Designing an antibody against a bacterial nucleotidyltransferase

The target is a nucleotidyltransferase family protein from Pseudomonadota. Its binding site combines helices, strands and loops, mixing charged side chains with aromatic and other nonpolar ones.

Target sequence: MQDRFFADILTNRHNRAILERWPSLALPDGWLVAGCLFQTVWNLHSGHAPEAGIKDYDLFYFDTTDTSAAAERQVQARVSDALGDLGITVEVSNQARVHLWYESYFGEPYAALRNSREGIDRFLVPATCVGVRPGELYAPNGLEQLYEGVLTMNPRTPHRELFLKKAESYRSRWPWLRVVF

Starting antibody Fv: VH: QVQLQQSGPGLVKPSQTLSLTCGISGDSVSTPRDSWNWLRQSPSRGLEWLGRTYKRPKWKNDYAVSMKSRITINPDTSRNQFSLQLNSVTPEDTAVYYCARAQKIEMDDDERLIDVWGRGTLVTVSS VL: QSVLTQPPSASGTPGQRVTISCSGSSSLLGKSDVNWYQQVPGKPPKLLIYYDSIRPSGVSDRFSGSKSGTSASLAISGLQSEDEADYYCEAEDKSLNAVVFGGGTKLTVL

Here is the predicted structure of the unmutated complex.
């Protein structure tokens, strides 16, 4: 299943280009994550172009030396410039600072993370908890729900209203996905 | 912590150009997660969105249909600010003007949520 | 050209429940989430409800939002004197890439 996942996500030319340029991004504990990965798989299952409707390409990194928003914005600017010729929107997120803003938006406490993989663990839907870097997959919940199209609420982020809104958004684009309680 | 600091004249004569600036601290005007918005509020019209600027991956502007012929919003990355220019003003343009940040909440959200507001600047259009 | 319609005023007595409606076209409310803002006099608007029904941290659970079809609703239970404010609904018109605000509702606590 891991080999199939890599083959599938690399049909997306932007995923491929980002991974080819990975060393130049210089992201400590860096991972290409979530949206651009699972959307590619769901697009292929639906007979759509791999890149169809994918608006953002998301990168995690982990850096405790400066957890300010300003430092994150500088990393964002550098990565955006390094990938600027692709004509895509790339977004970075320092997983060392998520706990500093999460509660104000979601009303739930969030423990300080120890690495980027712990951030991947906490997406709203376990099927979407996926990350890659060259030659490496992190999928803490496996890939079965992703390929079966099963949307469940992540017990690590039990935000029922946000989960349901996200699941509805996914089902509007991929109607074959199923919400399971 | 993001803060927005508005500046600009509070009095503009009819037919002239209204010009306001919004300085940003704690964030970058070019961050693709964000959009930078101008709004206004008057007793007769309530709260109106005027337009926004954002970089995704190129700079883009979106303007309210009613404003398109008169409005320009420009980012200034070197000063980390963004501006509003509204041409050919009339007394109907008298309002409190707000700059505001809208930010993506979830990593794969399509929509931006206005979450930081400037304090507002009263602009009076009068001779 | 897109419009969100709110009643211009609403009122209630302390302890009661008040609802404020927001209606729009199916091309607007059928395709976009509704956000709600509270504005106390002399201050900028404050986010109250987003994505139809979600409260940010620090917003009382007396406030709730819902949307069905082309109609959204803000409900305030256990009405208090500090709830006296203007309330605005907002949604994005995705066809125009424009943000649309309702006309606002002035809530009076009697």
């Amino acid at each position: 299943m891991q080999d199939r996942f890599f083959a599938d996500i690399l049909t997306n030319r932007h995923n491929r280009a980002i991974l080819e340029r990975w060393p130049s991004l210089a992201l400590p504990d860096g991972w290409l994550v979530a949206g651009c990965l699972f959307q590619t798989v769901w697009n292929l299952h639906s007979g759509h172009a791999p890149e169809a409707g994918i608006k953002d390409y998301d990168l995690f990194y982990f850096d405790t030396t400066d957890t300010s928003a300003a430092a994150e914005r500088q990393v964002q600017a550098r990565v955006s410039d390094a990938l600027g010729d692709l004509g895509i929107t790339v977004e970075v997120s320092n997983q060392a600072r998520v706990h500093l803003w999460y509660e104000s938006y979601f009303g739930e406490p969030y423990a300080a993370l120890r690495n980027s993989r712990e951030g991947i663990d906490r997406f709203l839907v376990p099927a979407t908890c996926v990350g890659v870097r060259p030659g490496e997959l992190y999928a803490p919940n496996g890939l079965e729900q992703l390929y079966e199209g099963v949307l469940t609420m992540n017990p690590r982020t039990p935000h029922r209203e946000l989960f349901l809104k996200k699941a509805e958004s996914y089902r509007s684009r991929w109607p074959w996905l199923r919400v399971v309680f | 912590q993001v803060q927005l600091q508005q500046s600009g004249p509070g009095l503009v004569k009819p037919s002239q150009t209204l010009s306001l600036t919004c300085g940003i601290s704690g964030d970058s005007v070019s961050t693709p997660r964000d959009s930078w918005n101008w709004l206004r509020q008057s007793p007769s019209r309530g709260l109106e969105w005027l337009g926004r600027t954002y970089k995704r991956p190129k700079w883009k502007n979106d303007y309210a249909v009613s404003m398109k012929s008169r409005i320009t919003i420009n980012p200034d990355t070197s000063r980390n600010q963004f501006s509003l220019q509204l041409n050919s003003v009339t007394p109907e343009d008298t309002a409190v003007y707000y700059c505001a940040r809208a930010q993506k909440i979830e990593m794969d959200d399509d929509e931006r949520l206005i979450d930081v507001w400037g304090r507002g600047t009263l602009v009076t259009v009068s001779s | 050209q897109s419009v969100l319609t709110q009643p211009p005023s609403a009122s209630g007595t302390p302890g009661q429940r008040v609802t404020i409606s927001c209606s729009g076209s199916s091309s607007l409310l059928g395709k976009s989430d509704v956000n709600w803002y509270q504005q106390v006099p002399g201050k900028p608007p404050k986010l109250l409800i987003y994505y139809d029904s979600i409260r940010p941290s620090g917003v009382s659970d007396r406030f709730s939002g819902s949307k069905s079809g082309t109609s959204a609703s803000l409900a305030i239970s256990g009405l208090q004197s500090e709830d006296e404010a203007d309330y605005y609904c907002e949604a994005e018109d995705k066809s125009l890439n424009a943000v649309v605000f309702g006309g606002g509702t002035k809530l009076t606590v009697l």

Antibody residues are marked HC (heavy chain) or LC (light chain), and unmarked residues belong to the target. Numbering is sequential along each chain. Every structure and binding outcome here comes from computation rather than experiment. Each variant is built on, and compared with, the running best.

Is HC R33→K / LC Y51→Q favourable or unfavourable for binding? HC R33 grazes the target's E91 and W101, and LC Y51 rests against K165. The prediction is unfavourable. The new lysine only brushes E72 and E91, and the glutamine hardly reaches K165. Losing an aromatic face against that lysine's long chain may contribute.

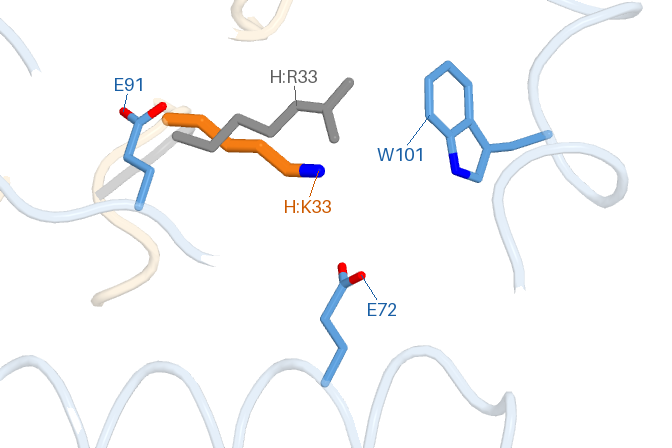
HC R33→K near target E72, E91 and W101, with the old side chain gray, the new one orange and target residues blue. Here and below, any dashes link polar atoms that lie close in one sampled model; the text counts only contacts that most of the models share.

Does HC T31→Y / HC M107→R favour binding or disfavour it? HC T31 scarcely meets R73, while HC M107, in CDR-H3, lies against D58, F60 and F123. The model favours it, and this becomes the running best. The tyrosine covers R73 and Q76. The arginine keeps the D58 and F123 contacts, and its backbone hydrogen-bonds to K166. A broader contact surface could explain the gain, but neither replacement can be credited alone.

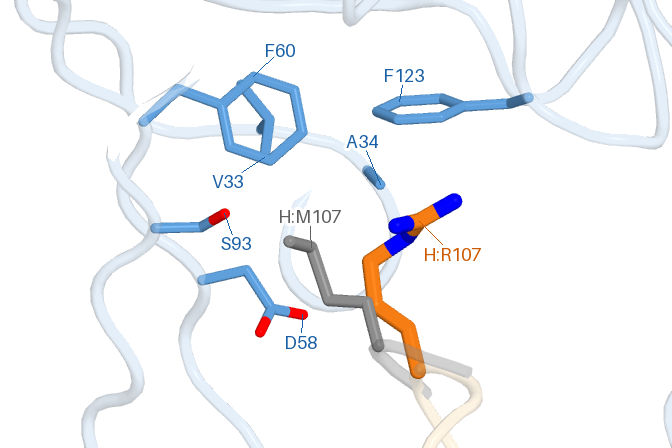
HC M107→R among target residues including D58, F60 and F123.

What is the likely effect of HC R33→G / LC Y50→K? HC R33 now leans on E91, and the framework residue LC Y50 lightly touches Y105. A large loss in binding is likely. The complex cannot be modelled with confidence, so there are no new contacts to explain it.

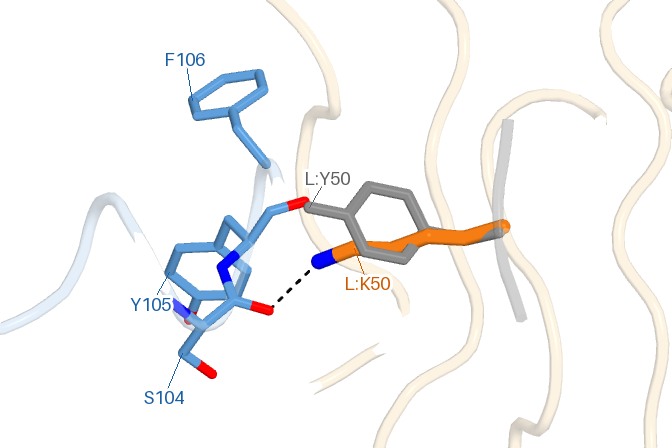
LC Y50→K near target S104, Y105 and F106.

How does HC R107→E / LC S57→L change affinity for the target? HC R107 contacts D58, F123 and K166, and LC S57 sits against S104. It probably leaves it about unchanged. The glutamate loses D58 and F123 but retains the backbone bond to K166. The leucine stays against S104 and adds a bond between their backbones. Either the effects offset each other, or positive charge at HC 107 matters little.

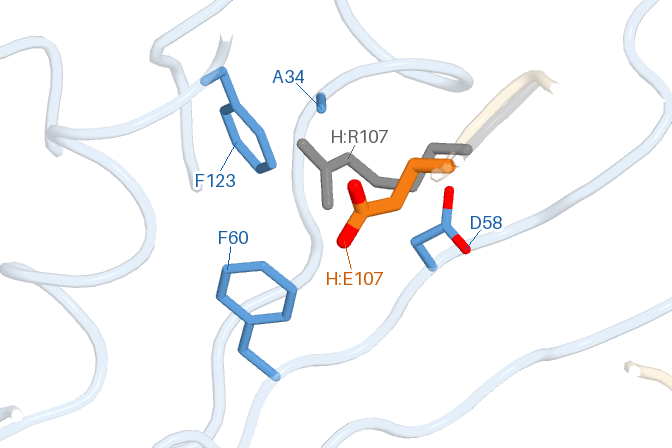
HC R107→E near target A34, D58, F60 and F123.

Can you help me understand how LC P56→L affects recognition of the target? This CDR-L2 proline has no lasting target contact. Predicted recognition improves, and the leucine joins the running best. It only just reaches Y105, so the contacts explain little, though a nonpolar side chain may suit the edge of that ring.

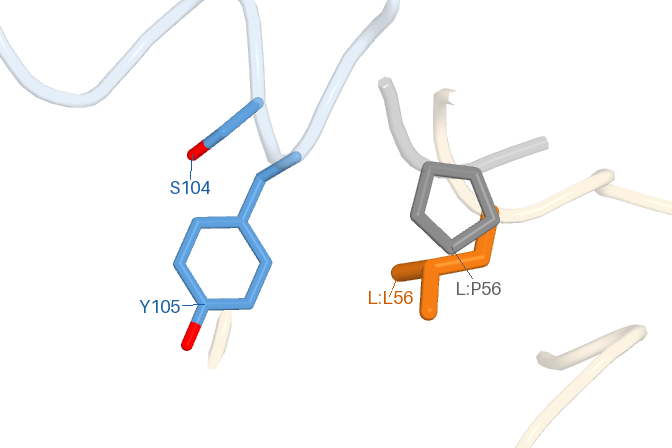
LC P56→L beside target S104 and Y105.

Is HC R107→K favourable or unfavourable for binding? The arginine lies along D58 and F123, with its backbone bonded to K166. It is predicted to be unfavourable. Lysine keeps the backbone bond but contacts F60 instead, and neighbouring HC D108 loses its hydrogen bond to Y170. Lysine is also positive, and glutamate was tolerated in a paired variant, so charge alone seems a poor explanation.

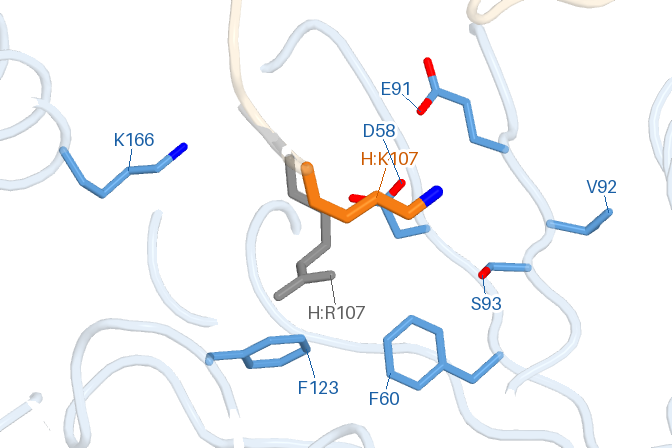
HC R107→K near target D58, F60, F123 and K166.

Does HC R33→K / HC D108→G favour binding or disfavour it? HC R33 rests on E91, while HC D108 hydrogen-bonds to Q39 and Y170 despite the like charge of nearby D58. The model strongly disfavours it. The lysine keeps E91 and bonds to the V92 backbone, but the glycine merely skims D56, and HC E106 leaves L124 and K166. Removing the aspartate may unsettle the loop, although both replacements could contribute.

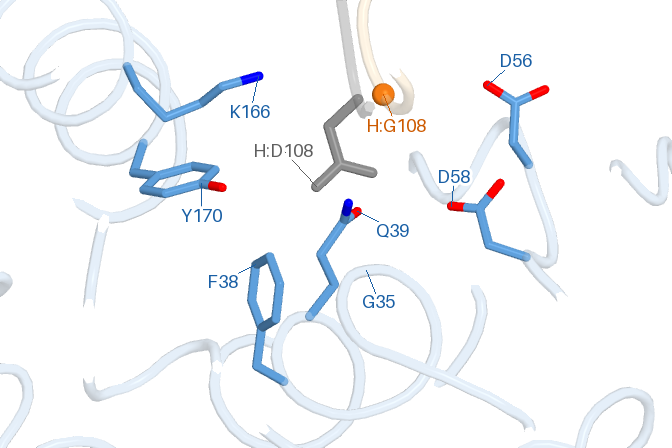
HC D108→G near target Q39, D56, D58 and Y170.

What is the likely effect of HC Q103→V / HC E106→L? HC Q103 hydrogen-bonds to Y105, and HC E106 lies against L124 and K166. There is likely no real change in binding. Valine meets Y105 through nonpolar contact, and leucine touches F106 and K166. These contacts may offset lost polar ones, including the HC D108 bond to Y170.

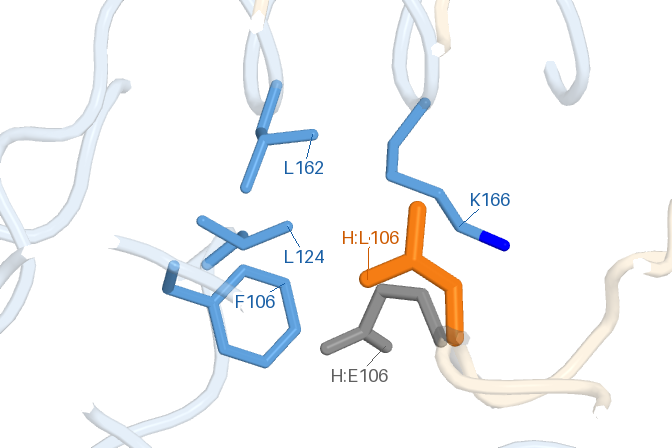
HC E106→L near target F106, L124, L162 and K166.

How does LC L56→F / LC S57→P change affinity for the target? LC L56 grazes Y105, while LC S57 touches that ring and hydrogen-bonds to the E103 backbone. Affinity probably stays about the same. Phenylalanine settles against Y105, and proline spreads across S104 to G107. The extra surface may simply make up for the serine's lost hydrogen bond.

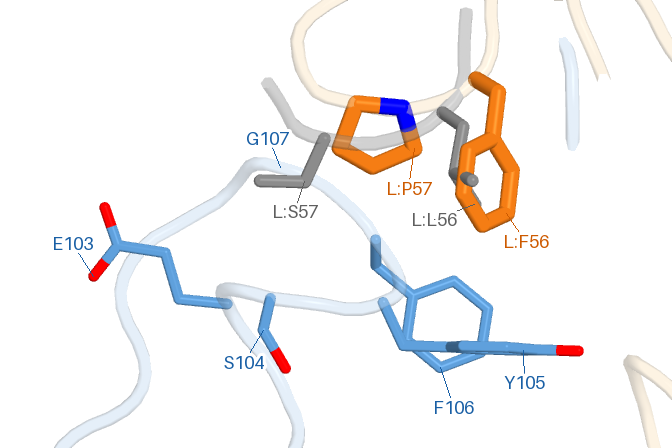
LC L56→F / LC S57→P beside target E103 to G107.

How does HC P32→I affect recognition of the target? The proline sits against Q76 and E91. Predicted recognition suffers. Isoleucine touches the same two residues, while CDR-H3 loses contacts with L124 and F123. Proline's rigid ring may help hold CDR-H1 in a useful shape.

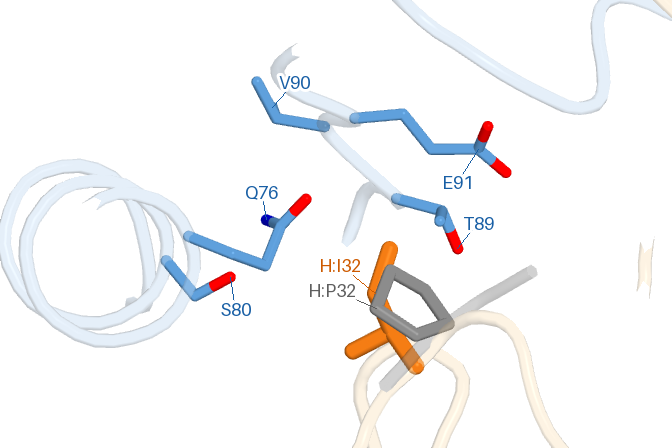
HC P32→I near target Q76, T89 and E91.

Is HC D108→R / LC L56→M favourable or unfavourable for binding? HC D108 bonds to Q39 and Y170, and LC L56 brushes Y105. The prediction is strongly unfavourable. The antibody shifts on the target, placing the arginine against F106 and L162 and near the positive K165, while the methionine has no consistent contact. A long, positive side chain probably fits the aspartate's niche badly, though its effect is not isolated.

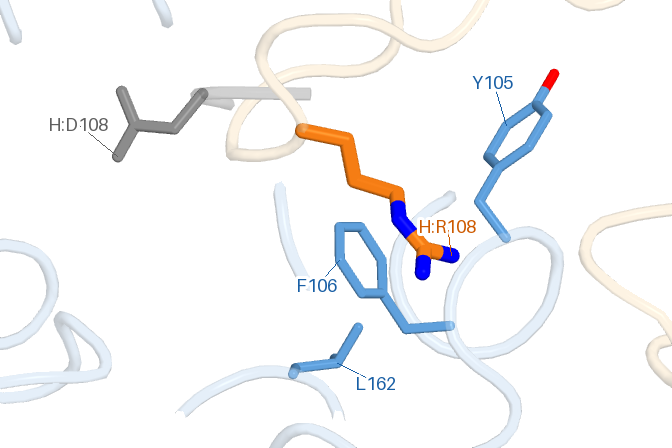
HC D108→R near target Y105, F106 and L162, with the old binder overlaid on the new pose.

Does LC L56→E favour binding or disfavour it? The leucine makes only glancing contact with Y105. The model disfavours it by a wide margin. Glutamate touches Y105 just as lightly, and the HC D108 bond to Y170 disappears. The local contacts do not account for so large a loss, but a charged group may be costly to shield from water here.

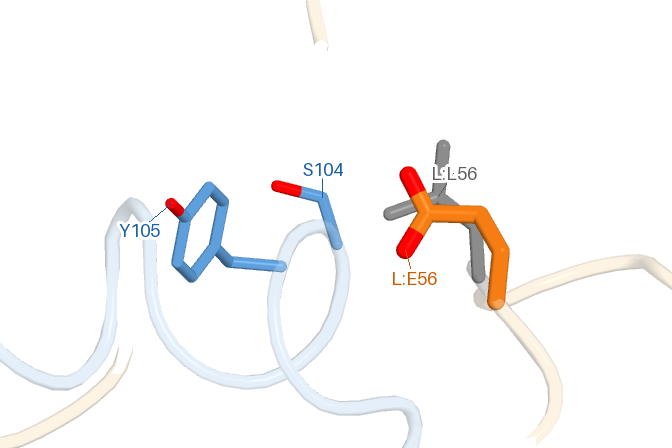
LC L56→E beside target S104 and Y105.

What is the likely effect of HC E111→R? This CDR-H3 glutamate makes no sustained contact with the target. Binding likely changes little. The arginine also stays clear, which probably explains why reversing the charge is tolerated.

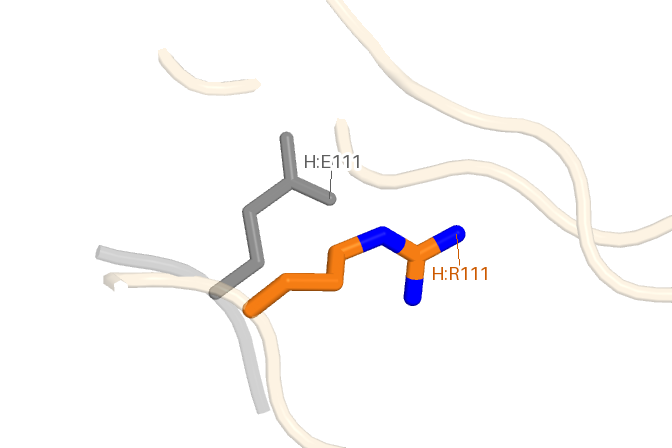
HC E111→R, with no target residue close enough to draw.

How does HC P57→T change affinity for the target? This CDR-H2 proline rests on the loop residues G87 and I88. It probably lowers it. Threonine touches both as well, so the contacts leave the loss unexplained. Proline's stiffness or nonpolar surface may be what counts.

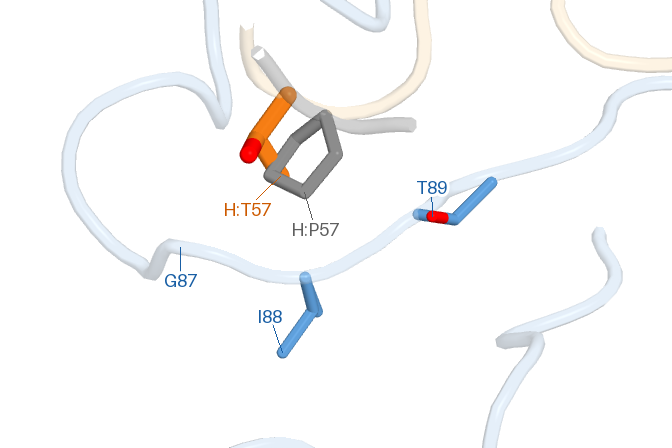
HC P57→T near target G87, I88 and T89.

Can you explain the effect of HC D27→Q / HC Q103→E on recognition? HC D27 forms a salt bridge with R73, and HC Q103 hydrogen-bonds to Y105. Modelled recognition suffers greatly. The glutamine touches R73 without a salt bridge, and HC Y31 loses contact with that arginine. The glutamate still bonds to Y105. The HC D27 bridge also vanished in the neutral HC Q103→V / HC E106→L variant, so a new charge beside the Y105 ring may share the blame.

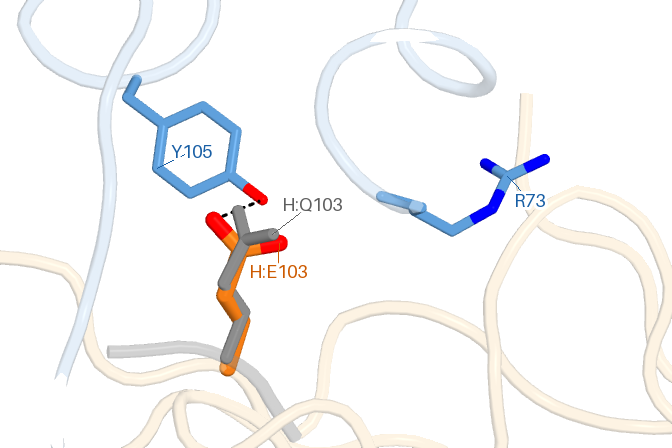
HC Q103→E near target R73 and Y105.

Is HC D27→E / LC Y51→G favourable or unfavourable for binding? HC D27 pairs with R73, and LC Y51 covers L162 and K165. It is computed to be unfavourable. Glutamate preserves the salt bridge, whereas glycine hardly contacts K165, and LC I54 loses E161. The missing ring is a plausible cause, consistent with the earlier variant containing LC Y51→Q.

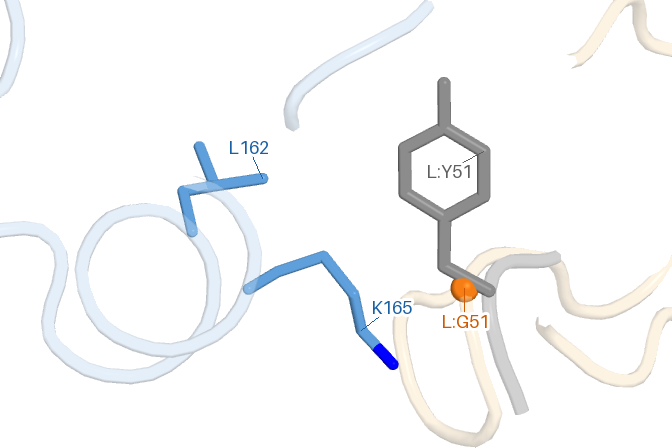
LC Y51→G near target L162 and K165.

Does HC R112→Y / LC I54→F favour binding or disfavour it? HC R112 just reaches E91, and LC I54 fits against E161 and L162. The model disfavours it. The tyrosine finds no stable contact, the phenylalanine keeps only L162, and the HC D27 bridge to R73 is lost. The rings may fit less well than the side chains they replace.

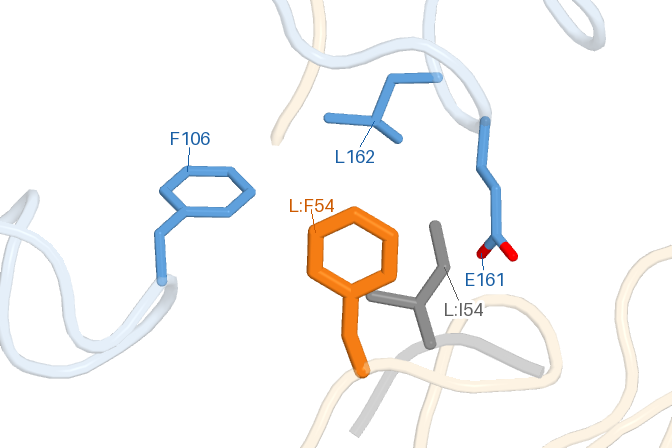
LC I54→F near target F106, E161 and L162.

The overall best carries HC T31→Y / HC M107→R / LC P56→L. It is predicted to bind far better than the starting design, with a confidently modelled interface.

Final antibody Fv: VH: QVQLQQSGPGLVKPSQTLSLTCGISGDSVSYPRDSWNWLRQSPSRGLEWLGRTYKRPKWKNDYAVSMKSRITINPDTSRNQFSLQLNSVTPEDTAVYYCARAQKIERDDDERLIDVWGRGTLVTVSS VL: QSVLTQPPSASGTPGQRVTISCSGSSSLLGKSDVNWYQQVPGKPPKLLIYYDSIRLSGVSDRFSGSKSGTSASLAISGLQSEDEADYYCEAEDKSLNAVVFGGGTKLTVL

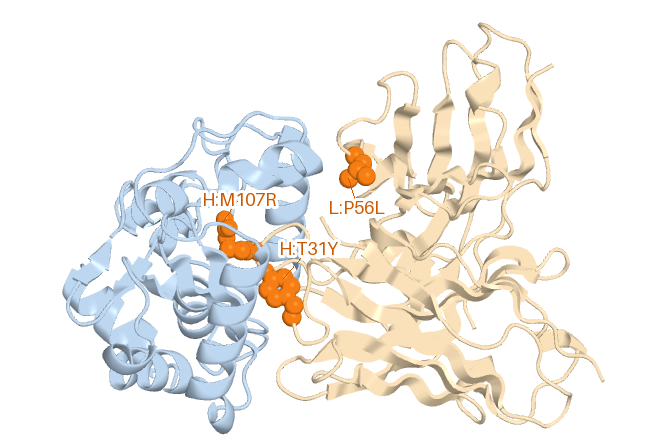
The final complex, with the target pale blue, the binder pale orange and side chains that differ from the start as orange spheres.

Against this target, the predictions favour a CDR-H3 that combines polar contacts with cover for the aromatic residues. HC D108 bonds to Q39 and Y170, with HC R107 beside it on D58 and F123. HC K104 pairs with D56 and E91, HC D109 with K166, and HC D110 with K55, although these three were never varied. HC I105 covers Y105 and F106, and HC R101, HC Q103 and HC D115 hydrogen-bond to Y105.

Around that loop, the models favour tyrosine at HC 31 and an acid at HC 27 facing R73, and prolines at HC 32 and HC 57. In the light chain, they favour LC Y51 and LC I54 against the helix bearing L162, with LC D33 and LC D52 pairing with K165. Leucine suits LC 56, where phenylalanine is tolerated alongside LC S57→P.

The clearest replacements to avoid in these predictions are glutamate at LC 56, lysine at HC 107 and those tried at the two heavy-chain prolines. Every variant that replaces HC R33, HC D108 or LC Y51 also fares worse, though always with a second replacement present. HC 111 appears free to vary, and extra contacts alone do not ensure stronger predicted binding.